Researcher: The target is the anti-sigma factor antagonist from Acidimicrobiia bacterium.

Target sequence: MYRTDTIQLSEYEAFTVAVLKGEIDVANAVAIETKLSYAVPNTASGLIIDLSGVPFMDSSGLRLLFEVDARLRRHQQDLRLVLRKDSNLLRTLDLVHMQDVVPLFDDIASAAAADVLPADV

Starting minibinder: SIDNMTPRQKRRRRRALKKLKRKLKKTREELEDEIEEVAELFDAGDNNSPIIPPGMTSKEYLYLLLDFKATVNDIIDVVEELIREL

Predicted starting complex, target first:
Amino acid sequence: MYRTDTIQLSEYEAFTVAVLKGEIDVANAVAIETKLSYAVPNTASGLIIDLSGVPFMDSSGLRLLFEVDARLRRHQQDLRLVLRKDSNLLRTLDLVHMQDVVPLFDDIASAAAADVLPADV
Amino acid sequence: SIDNMTPRQKRRRRRALKKLKRKLKKTREELEDEIEEVAELFDAGDNNSPIIPPGMTSKEYLYLLLDFKATVNDIIDVVEELIREL
């Protein structure tokens, strides 16, 4: 039986918002990915994942983030992450260069308001 | 699943993923260099070098670095899979 309170879904402006709580590892990463894949309507700008309640993530969690990003890109939708600047998880994301792939923000409001342009072309 | 990317978008994405893979391999090389240095400290029983984080032994730091390297290797594999799927 999976725990339904690991992910709290809502909407904020043009985004689906998923607030995650607890550790993400091999035991739950597939279930989280499955729930997220059905949560984002095709009319949304994309998905904001709030990682503020996630103290730890292994390579299964990191794979989840890369795969969710790839899926959303195929639908022309954006993935954005919310993470506190003092989070231990930031070191894990930096290790795999996550900010080269997915923008990081301090809070949901900042993530939803950001204008992420392809201006580096 | 549905794929809305054009061939030009796929080429641009492949280039970005290859650049990311190169960065991951550079991080792995840096980890390998630090692992080698910390392994020498562990072999010598030295827990006082400034490269060891406060509150850790050389053994604890060595195993942390090995875990980081394993993680980077796993993500290189993920990126290679994403490139192949384009």

All structures and effects on binding here are computed estimates, untested by experiment.

What happens when we change the binder's arginine 13 to phenylalanine?

Modeller: The variant ranks far lower than the starting design. Arg13, in the binder's first helix, forms a salt bridge with the target's Asp69 and lies against its Arg73, despite their shared charge. Phenylalanine cannot make that bridge, which may be why no reliable binding pose emerges.

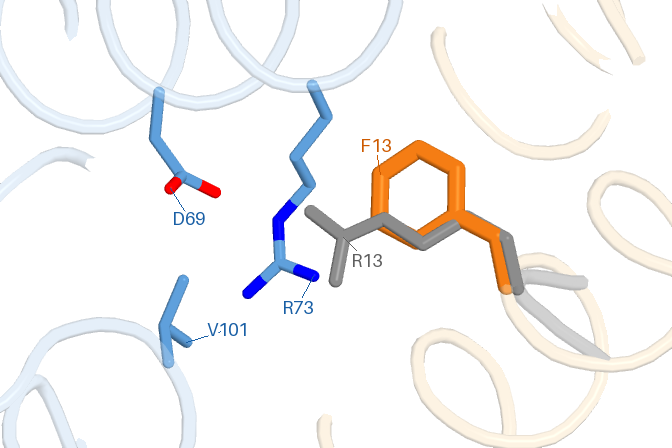
Arginine 13 to phenylalanine, overlaid on the earlier pose near Asp69, Arg73 and Val101, with the old side chain gray, the new one orange and target residues blue. The close-ups each come from a single predicted structure, whose polar contacts are dashed; the text counts only contacts that most of the models share.

Researcher: And arginine 13 to lysine?

Modeller: That also ranks far lower, with no dependable placement on the target. Lysine keeps the positive charge, so charge alone seems insufficient. Arginine's longer reach and flat guanidinium group probably let it pair with the target's Asp69 while resting against Arg73.

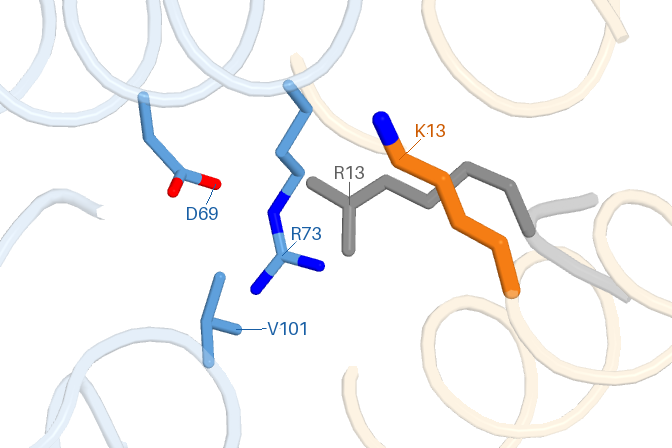
Arginine 13 to lysine, with the target's Asp69, Arg73 and Val101.

Researcher: How about valine 78 to glutamine, in the binder's second helix?

Modeller: It ranks well below the running best, still the starting design. Val78 nestles against the target's Arg63, whereas the glutamine variant has no trustworthy pose. A compact, nonpolar side chain may fit there better than a longer, polar one.

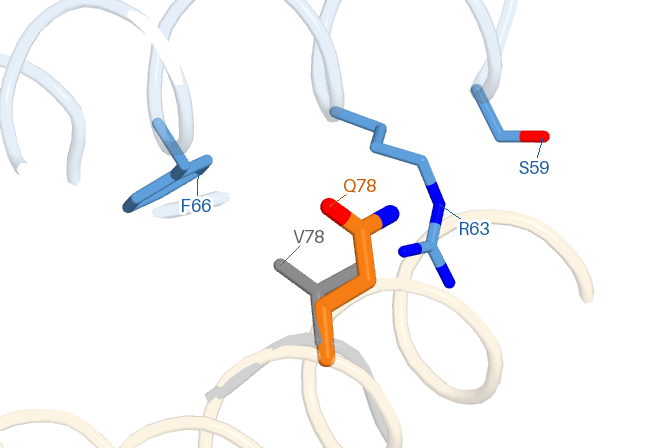
Valine 78 to glutamine, overlaid on the earlier pose beside the target's Ser59, Arg63 and Phe66.

Researcher: Suppose we combine leucine 20 to phenylalanine, lysine 23 to threonine and valine 78 to tyrosine.

Modeller: The combination ranks much lower. In the first helix, Leu20 and Lys23 both lean on the target's His97. Lys23 also has a backbone hydrogen bond with that residue and a salt bridge to Asp100. Threonine cannot supply the bridge, and the aromatic rings add bulk at 20 and 78. The pose becomes uncertain, and no single mutation can be blamed.

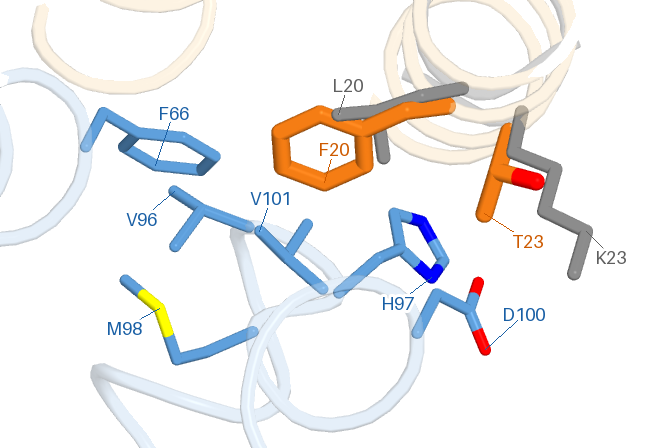
Leucine 20 to phenylalanine and lysine 23 to threonine, overlaid on the earlier pose near the target's Phe66, His97 and Asp100.

Researcher: What about lysine 23 to alanine, valine 72 to leucine and glutamate 81 to aspartate?

Modeller: This variant ranks far lower too, without a convincing pose. Alanine removes the charge that pairs with the target's Asp100. In the second helix, leucine enlarges a side chain touching the target's Leu95, and aspartate shortens one that bridges to Arg63. Any of these could contribute.

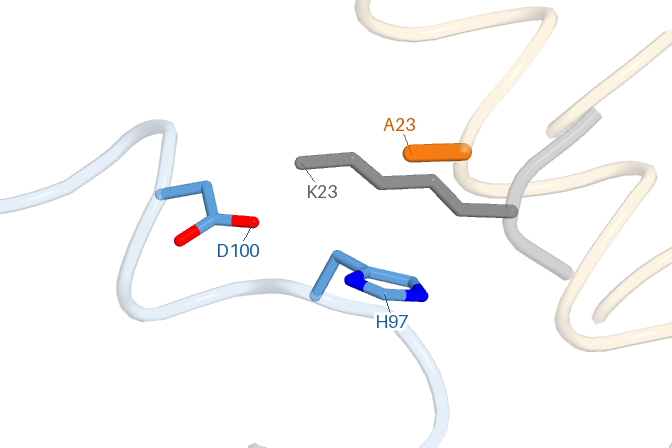
Lysine 23 to alanine, with the target's His97 and Asp100.

Researcher: How do methionine 5 to serine, leucine 20 to glutamate and aspartate 74 to threonine fare?

Modeller: Together they rank much lower. Met5, in the binder's N-terminal loop, rests on the target's Arg74, while the binder's Asp74, in the second helix, hydrogen bonds to the target's Ser59. Both side chains change shape and chemistry, and glutamate brings a charge to Leu20's spot against the target's His97. With no clear pose, the effects cannot be separated.

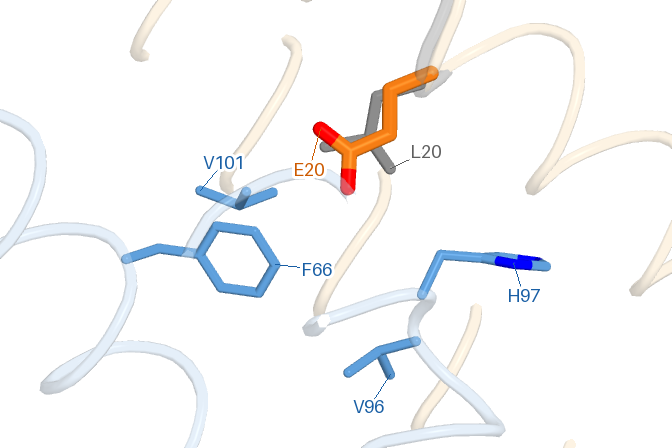
Leucine 20 to glutamate, overlaid on the earlier pose among the target's Phe66, Val96, His97 and Val101.

Researcher: And leucine 20 to threonine by itself?

Modeller: It ranks far below the running best. Thr20 touches the target's Val101 instead of His97, and the binder's Val72 loses contact with the target's Leu95. The smaller, more polar side chain probably fills this space poorly, allowing the helices to settle differently.

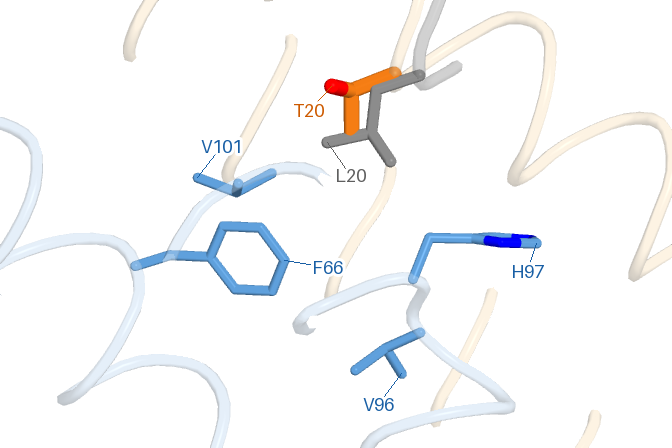
Leucine 20 to threonine, with the target's Phe66, Val96, His97 and Val101.

Researcher: What does asparagine 4 to aspartate do in the binder's loop?

Modeller: The variant ranks far lower. Asn4 makes a backbone-to-backbone hydrogen bond with the target's Arg74, but Asp4 has no lasting contact. The binder's Gln9 also loses its hydrogen bond to the target's Gln76, and Arg13 no longer lies against Arg73. The binder's Leu82 does gain contact with the target's Phe66. Since aspartate has the same backbone, the effect is presumably indirect, perhaps a loop rearrangement caused by a new negative charge beside the binder's Asp3.

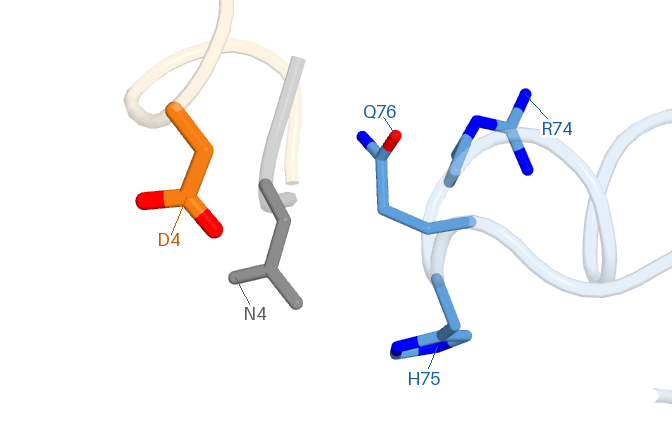
Asparagine 4 to aspartate, with the target's Arg74, His75 and Gln76.

Researcher: Take isoleucine 2 to leucine, lysine 23 to histidine and leucine 24 to asparagine.

Modeller: That set ranks much lower and yields no reliable pose. Ile2, in the loop, only grazes the target's Arg74 and His75, so the first-helix mutations are likelier causes, though neither is isolated. Histidine is shorter than lysine and mostly neutral, making it a poor partner for the target's Asp100. Asparagine puts a polar group where Leu24 covers the target's Val96 and His97.

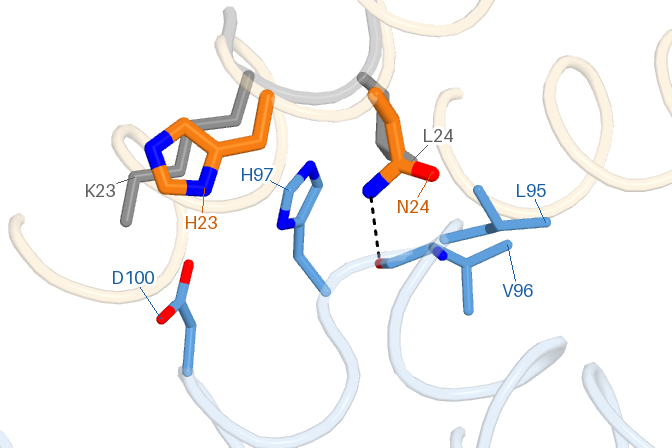
Lysine 23 to histidine and leucine 24 to asparagine, with the target's Val96, His97 and Asp100.

Researcher: What comes of arginine 13 to histidine, leucine 24 to arginine and leucine 31 to isoleucine?

Modeller: The result ranks far lower, and its placement is unresolved. Histidine is unlikely to reproduce the bridge to the target's Asp69, and arginine introduces a charge beside the target's Val96. Either could matter more than the swap at Leu31, a first-helix residue that just brushes the target's Leu95.

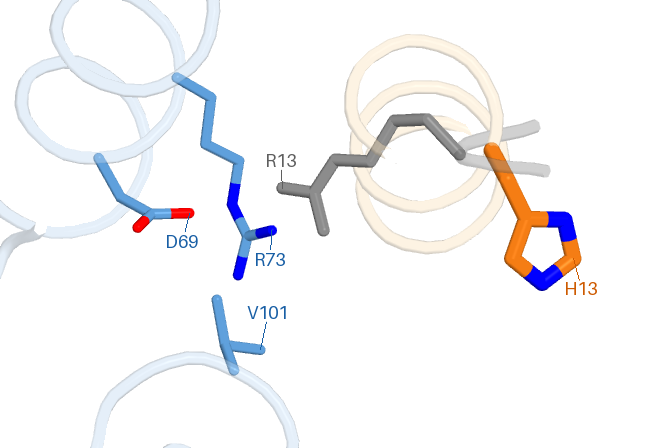
Arginine 13 to histidine, overlaid on the earlier pose near the target's Asp69, Arg73 and Val101.

Researcher: And aspartate 3 to asparagine, arginine 13 to tyrosine and leucine 20 to alanine?

Modeller: These rank far lower as a group, with no credible pose. The loop's Asp3 lies against the target's Arg74 and loses its charge here. Tyrosine cannot form a salt bridge with the target's Asp69, and alanine offers little surface to His97. This fits the earlier sensitivity at 13 and 20 without showing which mutation dominates.

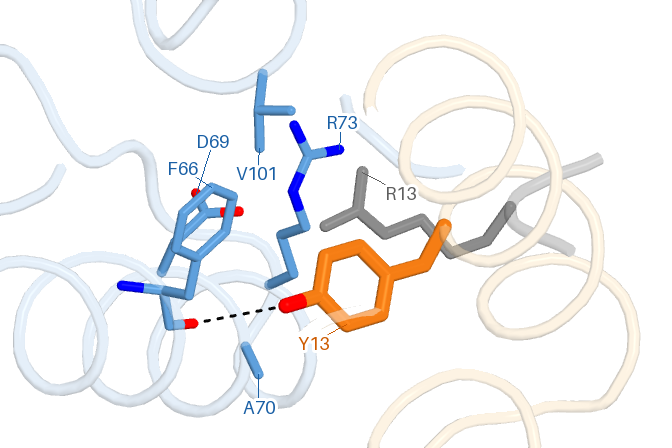
Arginine 13 to tyrosine, with the target's Phe66, Asp69, Ala70 and Arg73.

Researcher: What about isoleucine 2 to histidine?

Modeller: It ranks higher and becomes the running best. Where Ile2 only skims the target, His2 makes a hydrogen bond with the target's His75 that involves the backbone. The binder's Met5 also gains contact with the target's Arg73. Histidine may help the loop settle against the end of this target helix.

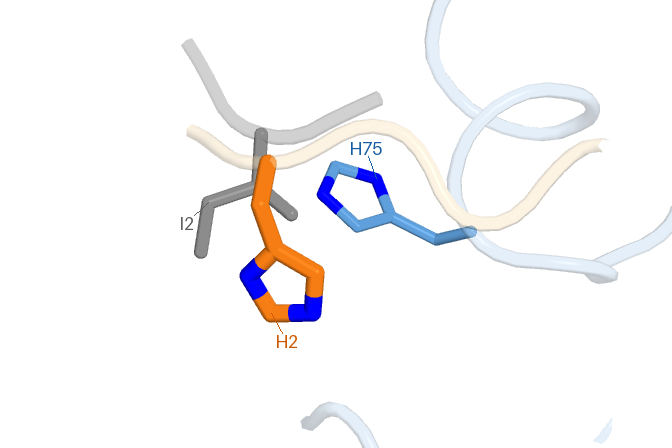
Isoleucine 2 to histidine, with the target's His75.

Researcher: On that background, how do arginine 12 to glutamate, leucine 24 to phenylalanine and phenylalanine 68 to asparagine compare?

Modeller: They rank far lower than the His2 design. Position 12, in the first helix, makes only glancing contact with the target's tail before and after. Phe24 meets the target's Phe66 and Val101 instead of Val96 and His97. In the second helix, Phe68 lies on the target's Arg91 and Leu95, whereas Asn68 touches Val96. The binder's Leu20 comes away from the target's Phe66 and His97, and Met5 from Arg73. This suggests a shifted interface, possibly from the extra bulk at 24, though that mutation is not isolated.

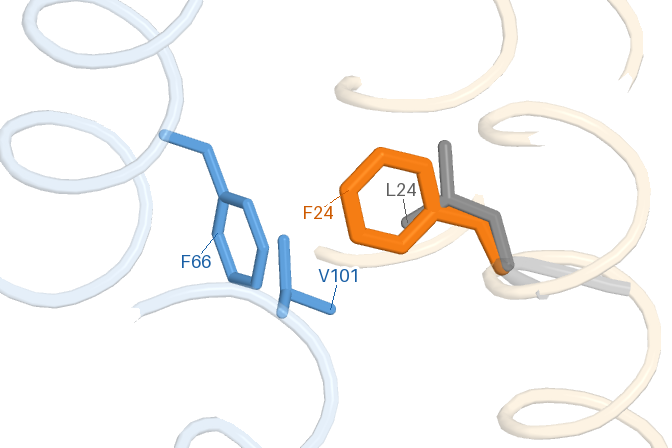
Leucine 24 to phenylalanine, with the old binder overlaid on the new pose beside the target's Phe66 and Val101.

Researcher: What does leucine 24 to arginine do alone?

Modeller: The variant ranks much lower than the running best. Leucine's fit against the target's Val96 and His97 gives way to an uncertain pose. A long, charged side chain is probably hard to bury there, and this mutation could have been enough to undermine the earlier combination containing it.

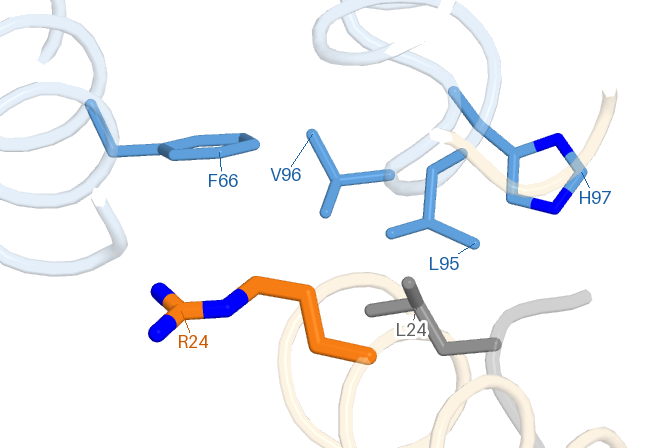
Leucine 24 to arginine, overlaid on the earlier pose near the target's Phe66, Leu95, Val96 and His97.

Researcher: How about serine 1 to aspartate, phenylalanine 68 to aspartate and glutamate 81 to arginine?

Modeller: This one ranks higher, and all three mutations join His2 in the running best. Asp68 forms a salt bridge with the target's Arg91 while still touching Leu95. Glu81 bridges to the target's Arg63 but sits near the like-charged Glu67, and Arg81 pairs with Glu67 instead. The binder's Leu64 also gains contact with the target's Arg91. At the chain's tip, Ser1 grazes the target's His75, while Asp1 has no persistent contact. Better charge matching is a plausible explanation, but no individual mutation can take the credit.

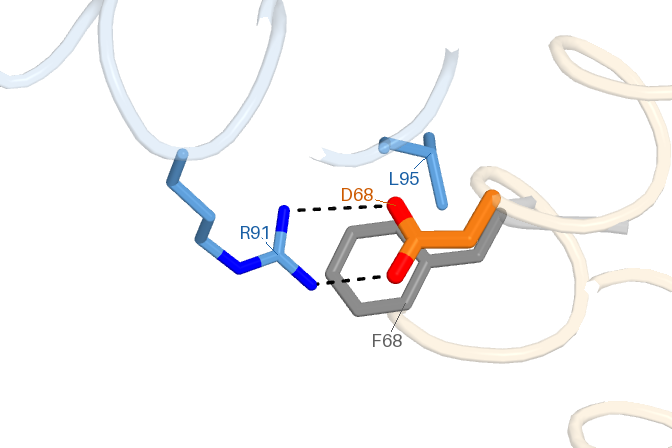
Phenylalanine 68 to aspartate, with the target's Arg91 and Leu95.

Researcher: And alanine 16 to lysine, in the first helix?

Modeller: It ranks about level with the running best and is not carried forward. Neither side chain holds a contact with the target, which may explain the tolerance. The binder's Val78 loses contact with the target's Phe66, at no evident cost.

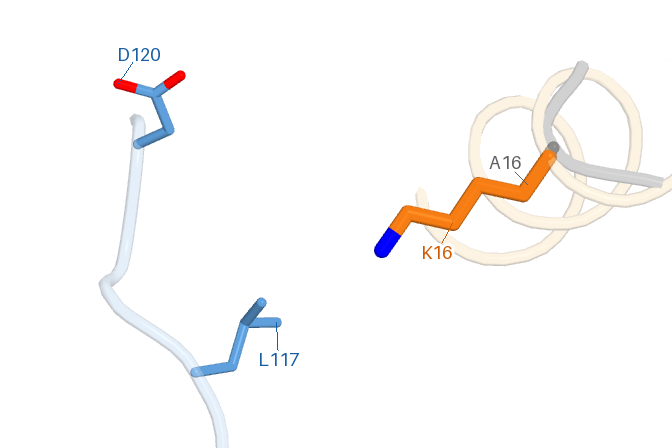
Alanine 16 to lysine, with the target's Leu117 and Asp120.

Researcher: Which design is best overall?

Modeller: The one carrying Asp1, His2, Asp68 and Arg81. It ranks far higher than the start, and its interface is predicted with confidence.

Final sequence: DHDNMTPRQKRRRRRALKKLKRKLKKTREELEDEIEEVAELFDAGDNNSPIIPPGMTSKEYLYLLLDDKATVNDIIDVVERLIREL

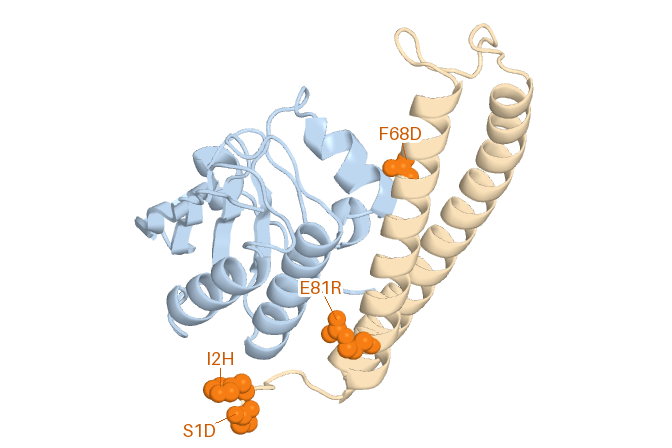
The final complex, with the target pale blue, the binder pale orange and side chains that differ from the start as orange spheres.

Researcher: What does this target want from a binder?

Modeller: The predictions favor a closely fitted, largely nonpolar center. The binder's Leu20 and Leu24 cover the target's Phe66, Val96 and His97, while Val78 lies against Arg63 and Phe66. The binder's Thr71 and Val72 meet the target's Leu95, and Ile75 meets Leu62, Phe66 and Val96, though none of those three is varied alone.

Around that center, the models favor complementary charges: the binder's Arg13 with the target's Asp69, Lys23 with Asp100, Asp68 with Arg91, and Arg81 with Glu67. The evidence is firmest for Arg13, since the others change only in combinations. The binder's Thr27 and Asp74 add hydrogen bonds to the target's His97 and Ser59. In the binder's loop, the preference is for Asn4 and His2, although the His2 hydrogen bond is not among the final model's main contacts.

The predictions argue against replacing Arg13, even with lysine, putting polar or charged side chains at 20, 24 or 78, or placing aspartate at 4. Aromatic bulk at those three nonpolar positions also looks risky, on the weaker evidence of combined mutations.